Client: What is the target, and where does the binder sit on it?

Consultant: It is an SCP domain-containing protein from Clitoria ternatea. The site is a mostly helical surface, with a short stretch of strand and loop. All structures and outcomes here are computational predictions, not assay results.

Client: The target sequence is: MCYITLAQDSPEEYLDEHNKARAEVGVGPLKWNETIAAYALKYAKLMVEKNCDVAPSRGPYGESQALGVEMSGADAVTLWLSEKPNYELKSNKCVFGECSHYTQMVWRNSTDLGCASLKCPTVGVFIICNYSPPGNIKGETPY

Our starting nanobody is: DVQLQASGGGSVQAGGSLRLSCVASQNIFSFPVTGWYRQVPGSQRERVALIISIEPTYAGSVEGRFTISRDNAKNSIYLQMNNLKPEDSAVYYCRALGFNSYWGQGTQVTVSS

The two are predicted to dock like this:
């Protein structure tokens, strides 16, 4: 049986920067979860069908999305991490701009990650990561 | 719309140093991520050193030897490469990453034994 192997974003492409950021704040690493990745892929397909008129999936997982021209999965995670200086632990607030993608990345109680990326013709690349258990619980700190 | 001009490559012996420069035509620091990648023929571009928002980060293979910096007044980013090894030989590209992504033209670094 011959396989046609297509280059795909690997789990490591998503996990490595997540787990580096988590280690920096003393929380355990995320593990790749194929069930969550299948969920992410199913939703990404729906977004492609809607020409990436993006919306939250509103499923049972924590969720981060990105849309960008020629964006890789690693690019998306790097952009989410760029929110780190916007978050202040003492006040548990975004003191500048957005921070919720960062706080989800480092959310202590989230243990599993699944992601997908798909091209939207003429728009860009849609990237979604889902987390279980979900993070960003109102009133709680990520670490 | 953003033009990035990378320069400073060249040939050096192992153990030598080079400084790469990347000048942008517009305010590059409005991008959340800027930095340097490299590519060896037949491989994907790999991350070398990035400024993620304000924080420098490095690939493990170059940590301690390379230093990324920026100069807001000159709209430039730099890569100081010390103690170069033959495995550092590659084409080096600067990048600005946000919703849109922009690459500079490469500059060749060749490190001989």
């Amino acid at each position: 049986m011959c396989y046609i192997t297509l280059a795909q974003d690997s789990p490591e492409e998503y996990l490595d920067e997540h787990n580096k950021a988590r280690a920096e704040v003393g929380v355990g690493p995320l593990k790749w979860n194929e069930t969550i990745a299948a969920y992410a892929l199913k939703y990404a397909k729906l977004m492609v069908e809607k020409n990436c008129d993006v919306a939250p999936s509103r499923g049972p997982y924590g969720e981060s999305q990105a849309l960008g021209v020629e964006m890789s999965g690693a690019d998306a995670v790097t952009l989410w991490l760029s929110e780190k200086p916007n978050y202040e632990l003492k006040s548990n607030k975004c003191v500048f701009g957005e921070c919720s993608h960062y706080t989800q990345m480092v959310w202590r109680n989230s243990t599993d990650l699944g992601c997908a990326s798909l091209k939207c013709p003429t728009v860009g690349v849609f990237i979604i990561c889902n987390y279980s258990p979900p993070g960003n619980i109102k009133g709680e700190t990520p670490y | 719309d953003v033009q990035l001009q990378a320069s400073g490559g060249g040939s050096v012996q192992a153990g030598g140093s080079l400084r790469l420069s990347c000048v942008a035509s517009q305010n590059i620091f409005s991008f959340p991520v800027t930095g340097w990648y490299r590519q060896v023929p037949g491989s994907q571009r790999e991350r070398v050193a990035l400024i993620i928002s304000i924080e420098p980060t490095y690939a493990g293979s170059v940590e301690g030897r390379f230093t990324i910096s920026r100069d807001n007044a000159k709209n430039s980013i730099y890569l100081q490469m010390n103690n170069l090894k033959p495995e550092d030989s590659a084409v080096y590209y600067c990048r600005a990453l946000g919703f849109n992504s922009y690459w500079g033209q490469g500059t060749q670094v060749t490190v001989s034994s």

Does the first step, P32S in CDR1, compromise recognition of the target?

Consultant: Yes, predicted recognition is severely compromised. Binder Pro32 rests against target Leu79, and with serine the model finds no reliable placement for the binder. A small polar side chain probably cannot replace the nonpolar ring against leucine. The starting sequence remains the working design.

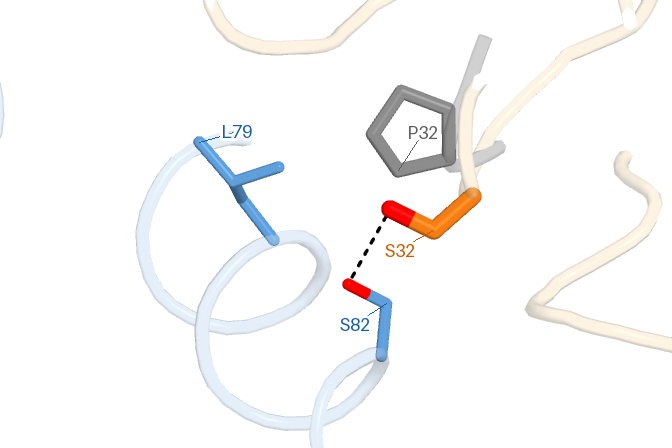
P32S near target Leu79 and Ser82, with the old side chain gray, the new one orange and target residues blue. These views use one predicted model apiece and draw its polar contacts as dashes; the text goes by what most predictions agree on, which may be fewer bonds.

Client: Would S53G+E55D, in CDR2, make it bind any differently?

Consultant: Yes, it is predicted to bind more strongly, and this becomes the working design. Binder Ser53 lies against target Ser82 and Pro85, whereas Gly53 only grazes Ser82. Binder Glu55 has no lasting contact, while Asp55 just reaches target Lys84. Binder Ile54 also gains contact with Pro85. Glycine may let the loop settle differently, but neither mutation can take the credit alone.

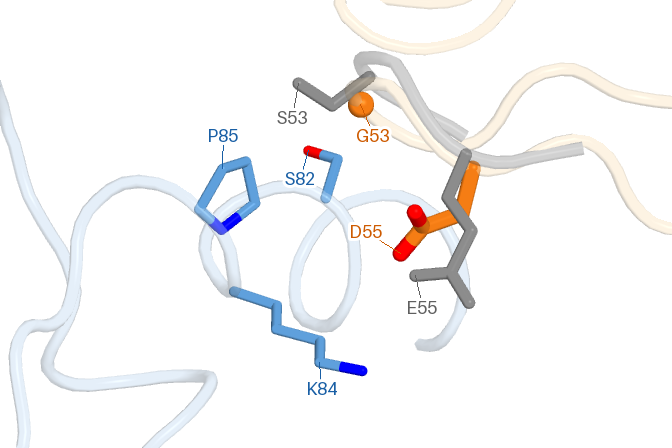
S53G+E55D with target Ser82, Lys84 and Pro85.

Client: Would it bind better or worse after G98R, in CDR3?

Consultant: Much worse, by the prediction, so glycine stays. Both residues merely brush target Met71 and Leu79, so the contacts don't explain the loss. The loop may need glycine's backbone freedom.

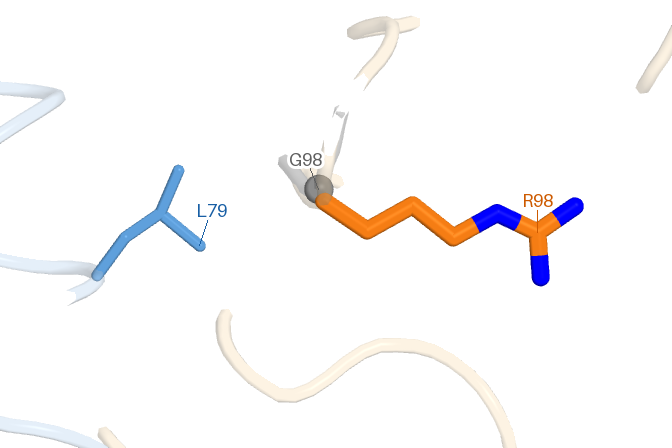
G98R beside target Leu79.

Client: Would swapping the working design for the I52L+I54T variant, in CDR2, improve our hit?

Consultant: Yes, it is a predicted improvement, and both mutations carry forward. Binder Ile52 touches target Thr78, Leu81 and Ser82, and Leu52 keeps the latter two. Binder Thr54 has less contact with target Pro85 than isoleucine does, but binder Tyr58 gains a backbone hydrogen bond to target Lys20. A small repositioning may outweigh the lost packing.

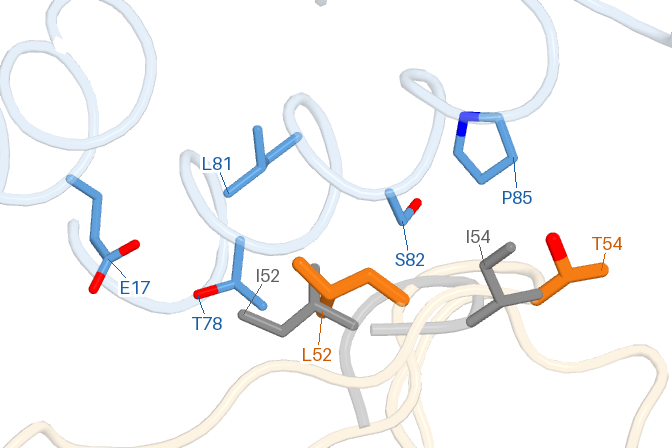
I52L+I54T with target Glu17, Thr78, Leu81, Ser82 and Pro85.

Client: Does V33N+L52S, across CDR1 and CDR2, compromise recognition?

Consultant: Yes, badly in the model, so neither is kept. Binder Val33 covers target Thr78 and Leu79, and binder Leu52 covers Leu81 and Ser82. The variant has no convincing bound arrangement. Making both side chains polar probably strips the nonpolar cover from this helix, though their separate costs are unknown.

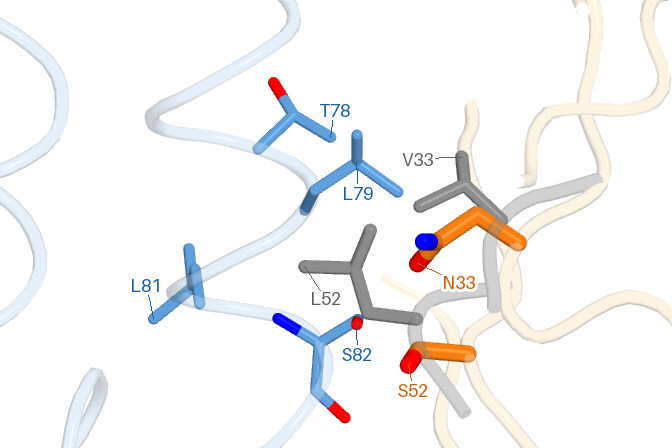
V33N+L52S laid onto the earlier design's pose, with target Thr78, Leu79, Leu81 and Ser82.

Client: Would V33L+G98S, in CDR1 and CDR3, leave binding any different?

Consultant: Yes, it is expected to be far weaker, and the working design stands. Binder Val33 fits against target Thr78 and Leu79, with binder Gly98 skimming Met71 and Leu79; afterward, the placement is uncertain. Leucine may be too bulky, or serine may disturb the loop, and this pair cannot distinguish the two.

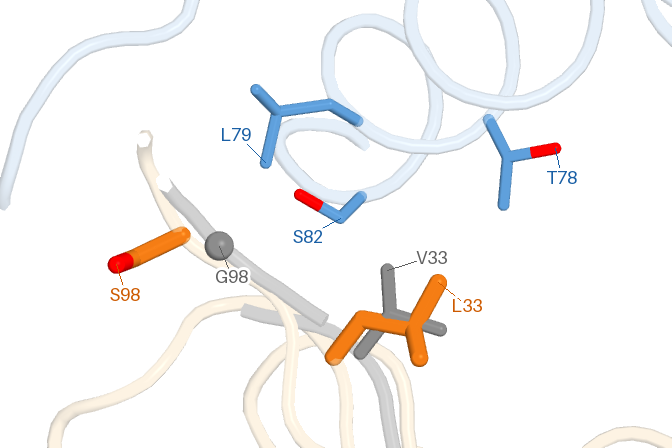
V33L+G98S with target Thr78, Leu79 and Ser82.

Client: Would G98R bind better or worse on the present working design?

Consultant: Again far worse in the prediction, and it is dropped. The faint contacts with target Met71 and Leu79 persist and offer no explanation. The intervening CDR2 changes do not make arginine acceptable.

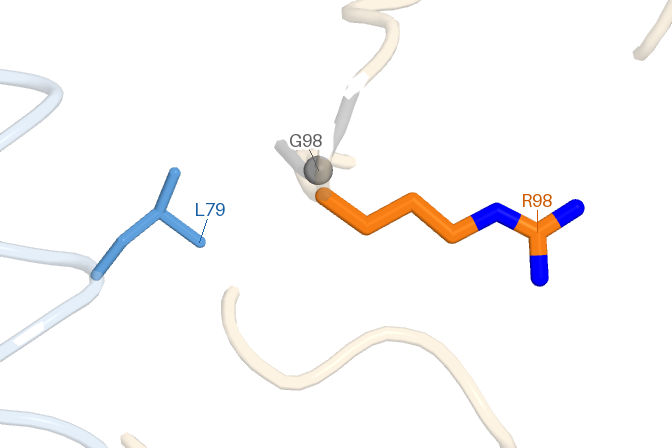
G98R with target Leu79.

Client: Would moving to the T34I variant, in CDR1, improve our hit?

Consultant: No, it is computed to be a lateral change, so Thr34 stays. Neither threonine nor isoleucine keeps a contact with the target, so the extra hydrophobic surface presumably has nothing there to cover.

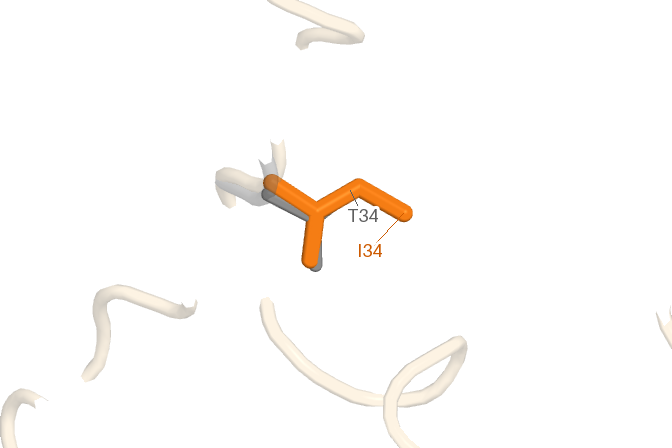
T34I, with no target residue close enough to draw.

Client: Does R95P, in CDR3, compromise recognition?

Consultant: Yes, modelled recognition falls sharply, and arginine is retained. Binder Arg95 forms a salt bridge with target Asp75, while the proline variant cannot be placed with confidence. Proline removes the positive charge and also constrains the backbone, and either could matter.

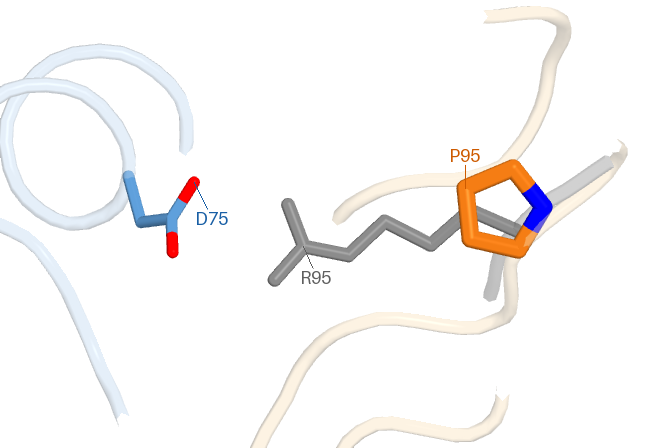
R95P laid onto the earlier design's pose, with target Asp75.

Client: Would G53S+D55G, in CDR2, bind any differently from the working design?

Consultant: Yes, far more weakly by prediction, so it is set aside. In the working design, binder Gly53 lightly touches target Ser82 and Pro85, and binder Asp55 now leans on Pro85. The variant has no dependable binding geometry. Serine is tolerated at 53 in the starting design, so losing the aspartate may contribute, but this step doesn't isolate it.

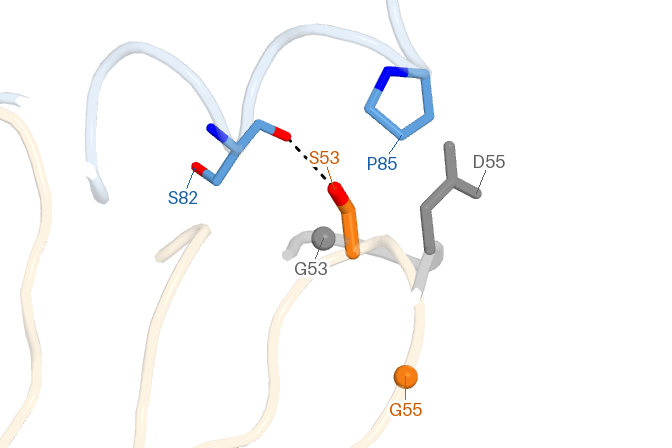
G53S+D55G with target Ser82 and Pro85.

Client: Would binding be better or worse after L52Y+F99L, in CDR2 and CDR3?

Consultant: Worse, the model suggests, and neither carries forward. Binder Tyr52 keeps target Leu81 and Ser82 and adds Thr78, which binder Leu97 now also reaches. Binder Leu99 retains the backbone hydrogen bond with target Val69 but loses phenylalanine's packing against Leu67, Gly68 and Val69. A flat ring plausibly suits that stretch better, although tyrosine may have its own cost.

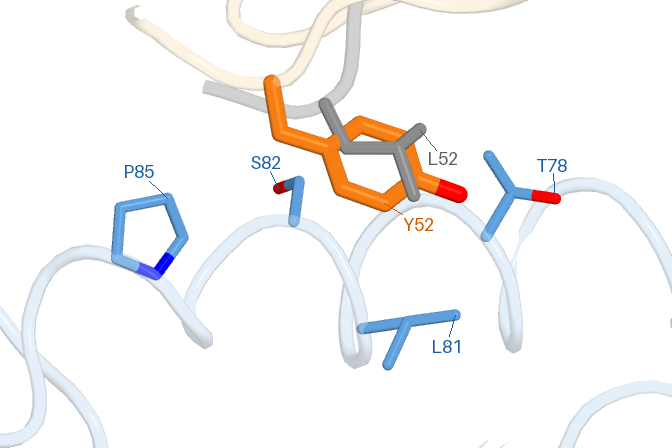
L52Y with target Thr78, Leu81, Ser82 and Pro85.

Client: Would taking the D55K variant, in CDR2, improve our hit?

Consultant: No, it is a large predicted setback, so aspartate stays. Binder Asp55 sits against target Pro85, whereas Lys55 brings a positive charge close to target Lys84. Repulsion between the lysines is a likely cause.

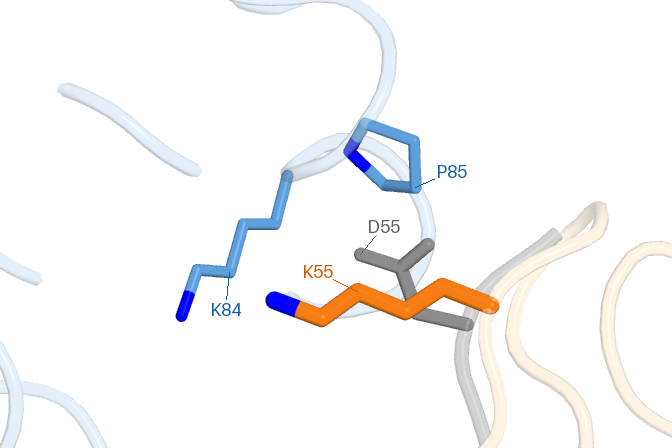
D55K with target Lys84 and Pro85.

Client: Does L97I, in CDR3, compromise recognition?

Consultant: Yes, heavily according to the prediction, and leucine stays. Binder Leu97 spans target Asp75 and Leu79, but Ile97 holds only Asp75. The hydrogen bond from binder Tyr58 to target Lys20 also disappears. Isoleucine has the same mass but branches nearer the backbone, so shape appears to matter, perhaps for the seating of the whole binder.

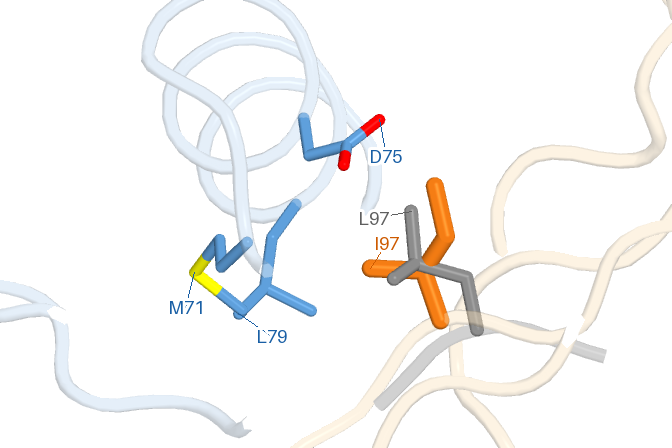
L97I with target Met71, Asp75 and Leu79.

Client: Would T57D, in CDR2, change how well it binds?

Consultant: Yes, stronger binding is expected, and the mutation joins the working design. Binder Thr57 hardly reaches target Lys20, while Asp57 forms a salt bridge with it. That pairing seems to outweigh two costs: the new negative charge lies near target Glu24, and binder framework residue Arg47 loses its hydrogen bond to target Thr78.

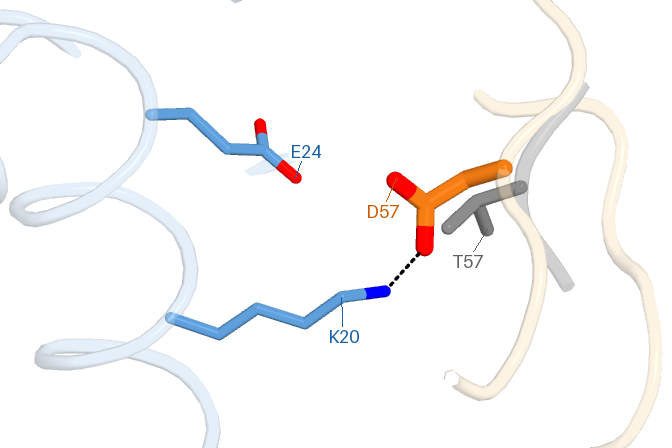
T57D with target Lys20 and Glu24.

Client: Would it bind better or worse after L52T+Y58L, both in CDR2?

Consultant: Far worse, as computed, so both are discarded. Binder Leu52 lies on target Leu81 and Ser82, and binder Tyr58 has its backbone hydrogen bond to target Lys20. The variant gives no trustworthy arrangement. Threonine may be too small and polar at 52, like serine, but both come with a second mutation.

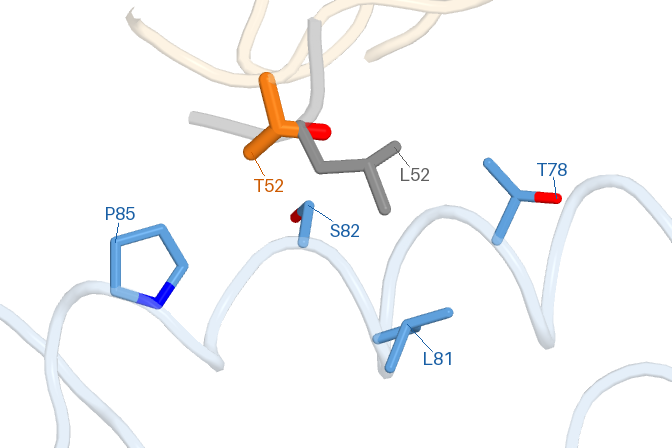
L52T with target Thr78, Leu81, Ser82 and Pro85.

Client: Would switching to the G53M+Y58F variant, in CDR2, improve our hit?

Consultant: No, the prediction is a setback, and the working design holds. Binder Met53 makes fuller contact with target Ser82 than glycine does, but binder Phe58 loses the hydrogen bond and only grazes target Lys20. Losing that bond or losing glycine's flexibility could be responsible.

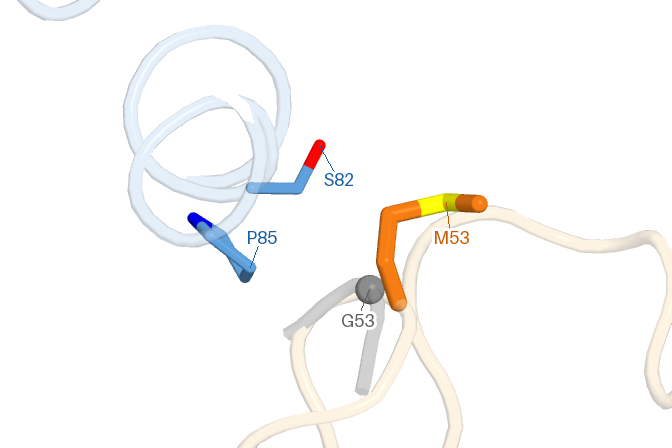
G53M with target Ser82 and Pro85.

Client: Does G53Y+T54M, in CDR2, compromise recognition?

Consultant: Yes, predicted recognition suffers greatly, and neither is adopted. Binder Gly53 and Thr54 lightly touch target Ser82 and Pro85, respectively. Tyr53 instead presses against target Phe96, which Met54 just reaches. The larger side chains may draw the loop away from its fit on the helix.

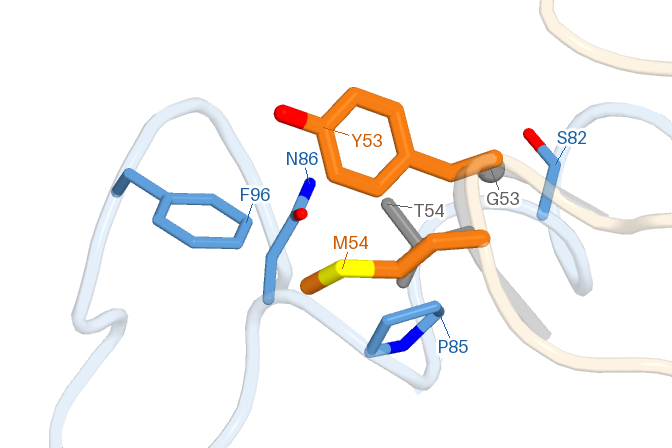
G53Y+T54M with target Ser82, Pro85, Asn86 and Phe96.

Client: Which design is best overall?

Consultant: The one carrying I52L+S53G+I54T+E55D+T57D. It is predicted to bind far better than the start, with a confidently modelled interface.

Its sequence is: DVQLQASGGGSVQAGGSLRLSCVASQNIFSFPVTGWYRQVPGSQRERVALILGTDPDYAGSVEGRFTISRDNAKNSIYLQMNNLKPEDSAVYYCRALGFNSYWGQGTQVTVSS

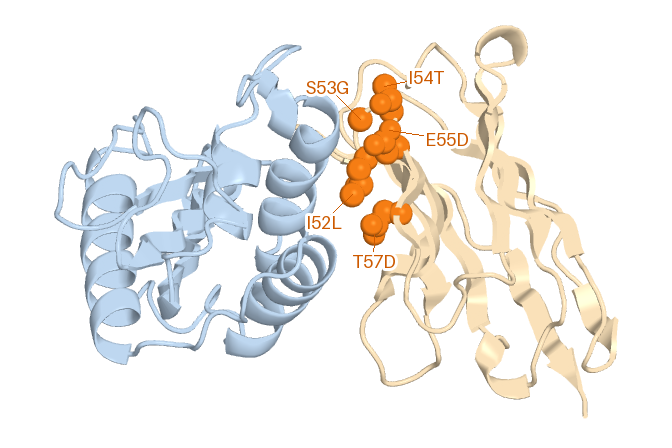
The final complex, with the target pale blue, the binder pale orange and side chains that differ from the start as orange spheres.

Client: What does this target want from a binder?

Consultant: The predictions favor closely fitted nonpolar side chains along the target helix from Asp75 to Ser82. Binder Pro32, Val33 and Leu97 gather around target Leu79, and binder Leu52 covers target Leu81 and Ser82. Alongside them, the aromatic binder Phe99 lies over target Leu67 to Val69 and makes a backbone hydrogen bond with Val69.

Around that core, they favor complementary charges: binder Arg95 with target Asp75, and binder Asp57 with target Lys20, which also takes the hydrogen bond from binder Tyr58. Binder Arg47 pairs with target Glu17, though no step tests it. Binder position 55 suits a short acidic residue near target Lys84 and Pro85, and glycine is the best-supported choice at binder positions 53 and 98.

Single mutations argue against serine at binder position 32, lysine at 55, proline at 95, isoleucine at 97 and arginine at 98. Paired mutations suggest, less firmly, avoiding small polar residues at 52, bulk at 53, and replacement of Val33, Tyr58 or Phe99. Overall, the predictions favor matching shape and charge over simply adding contact.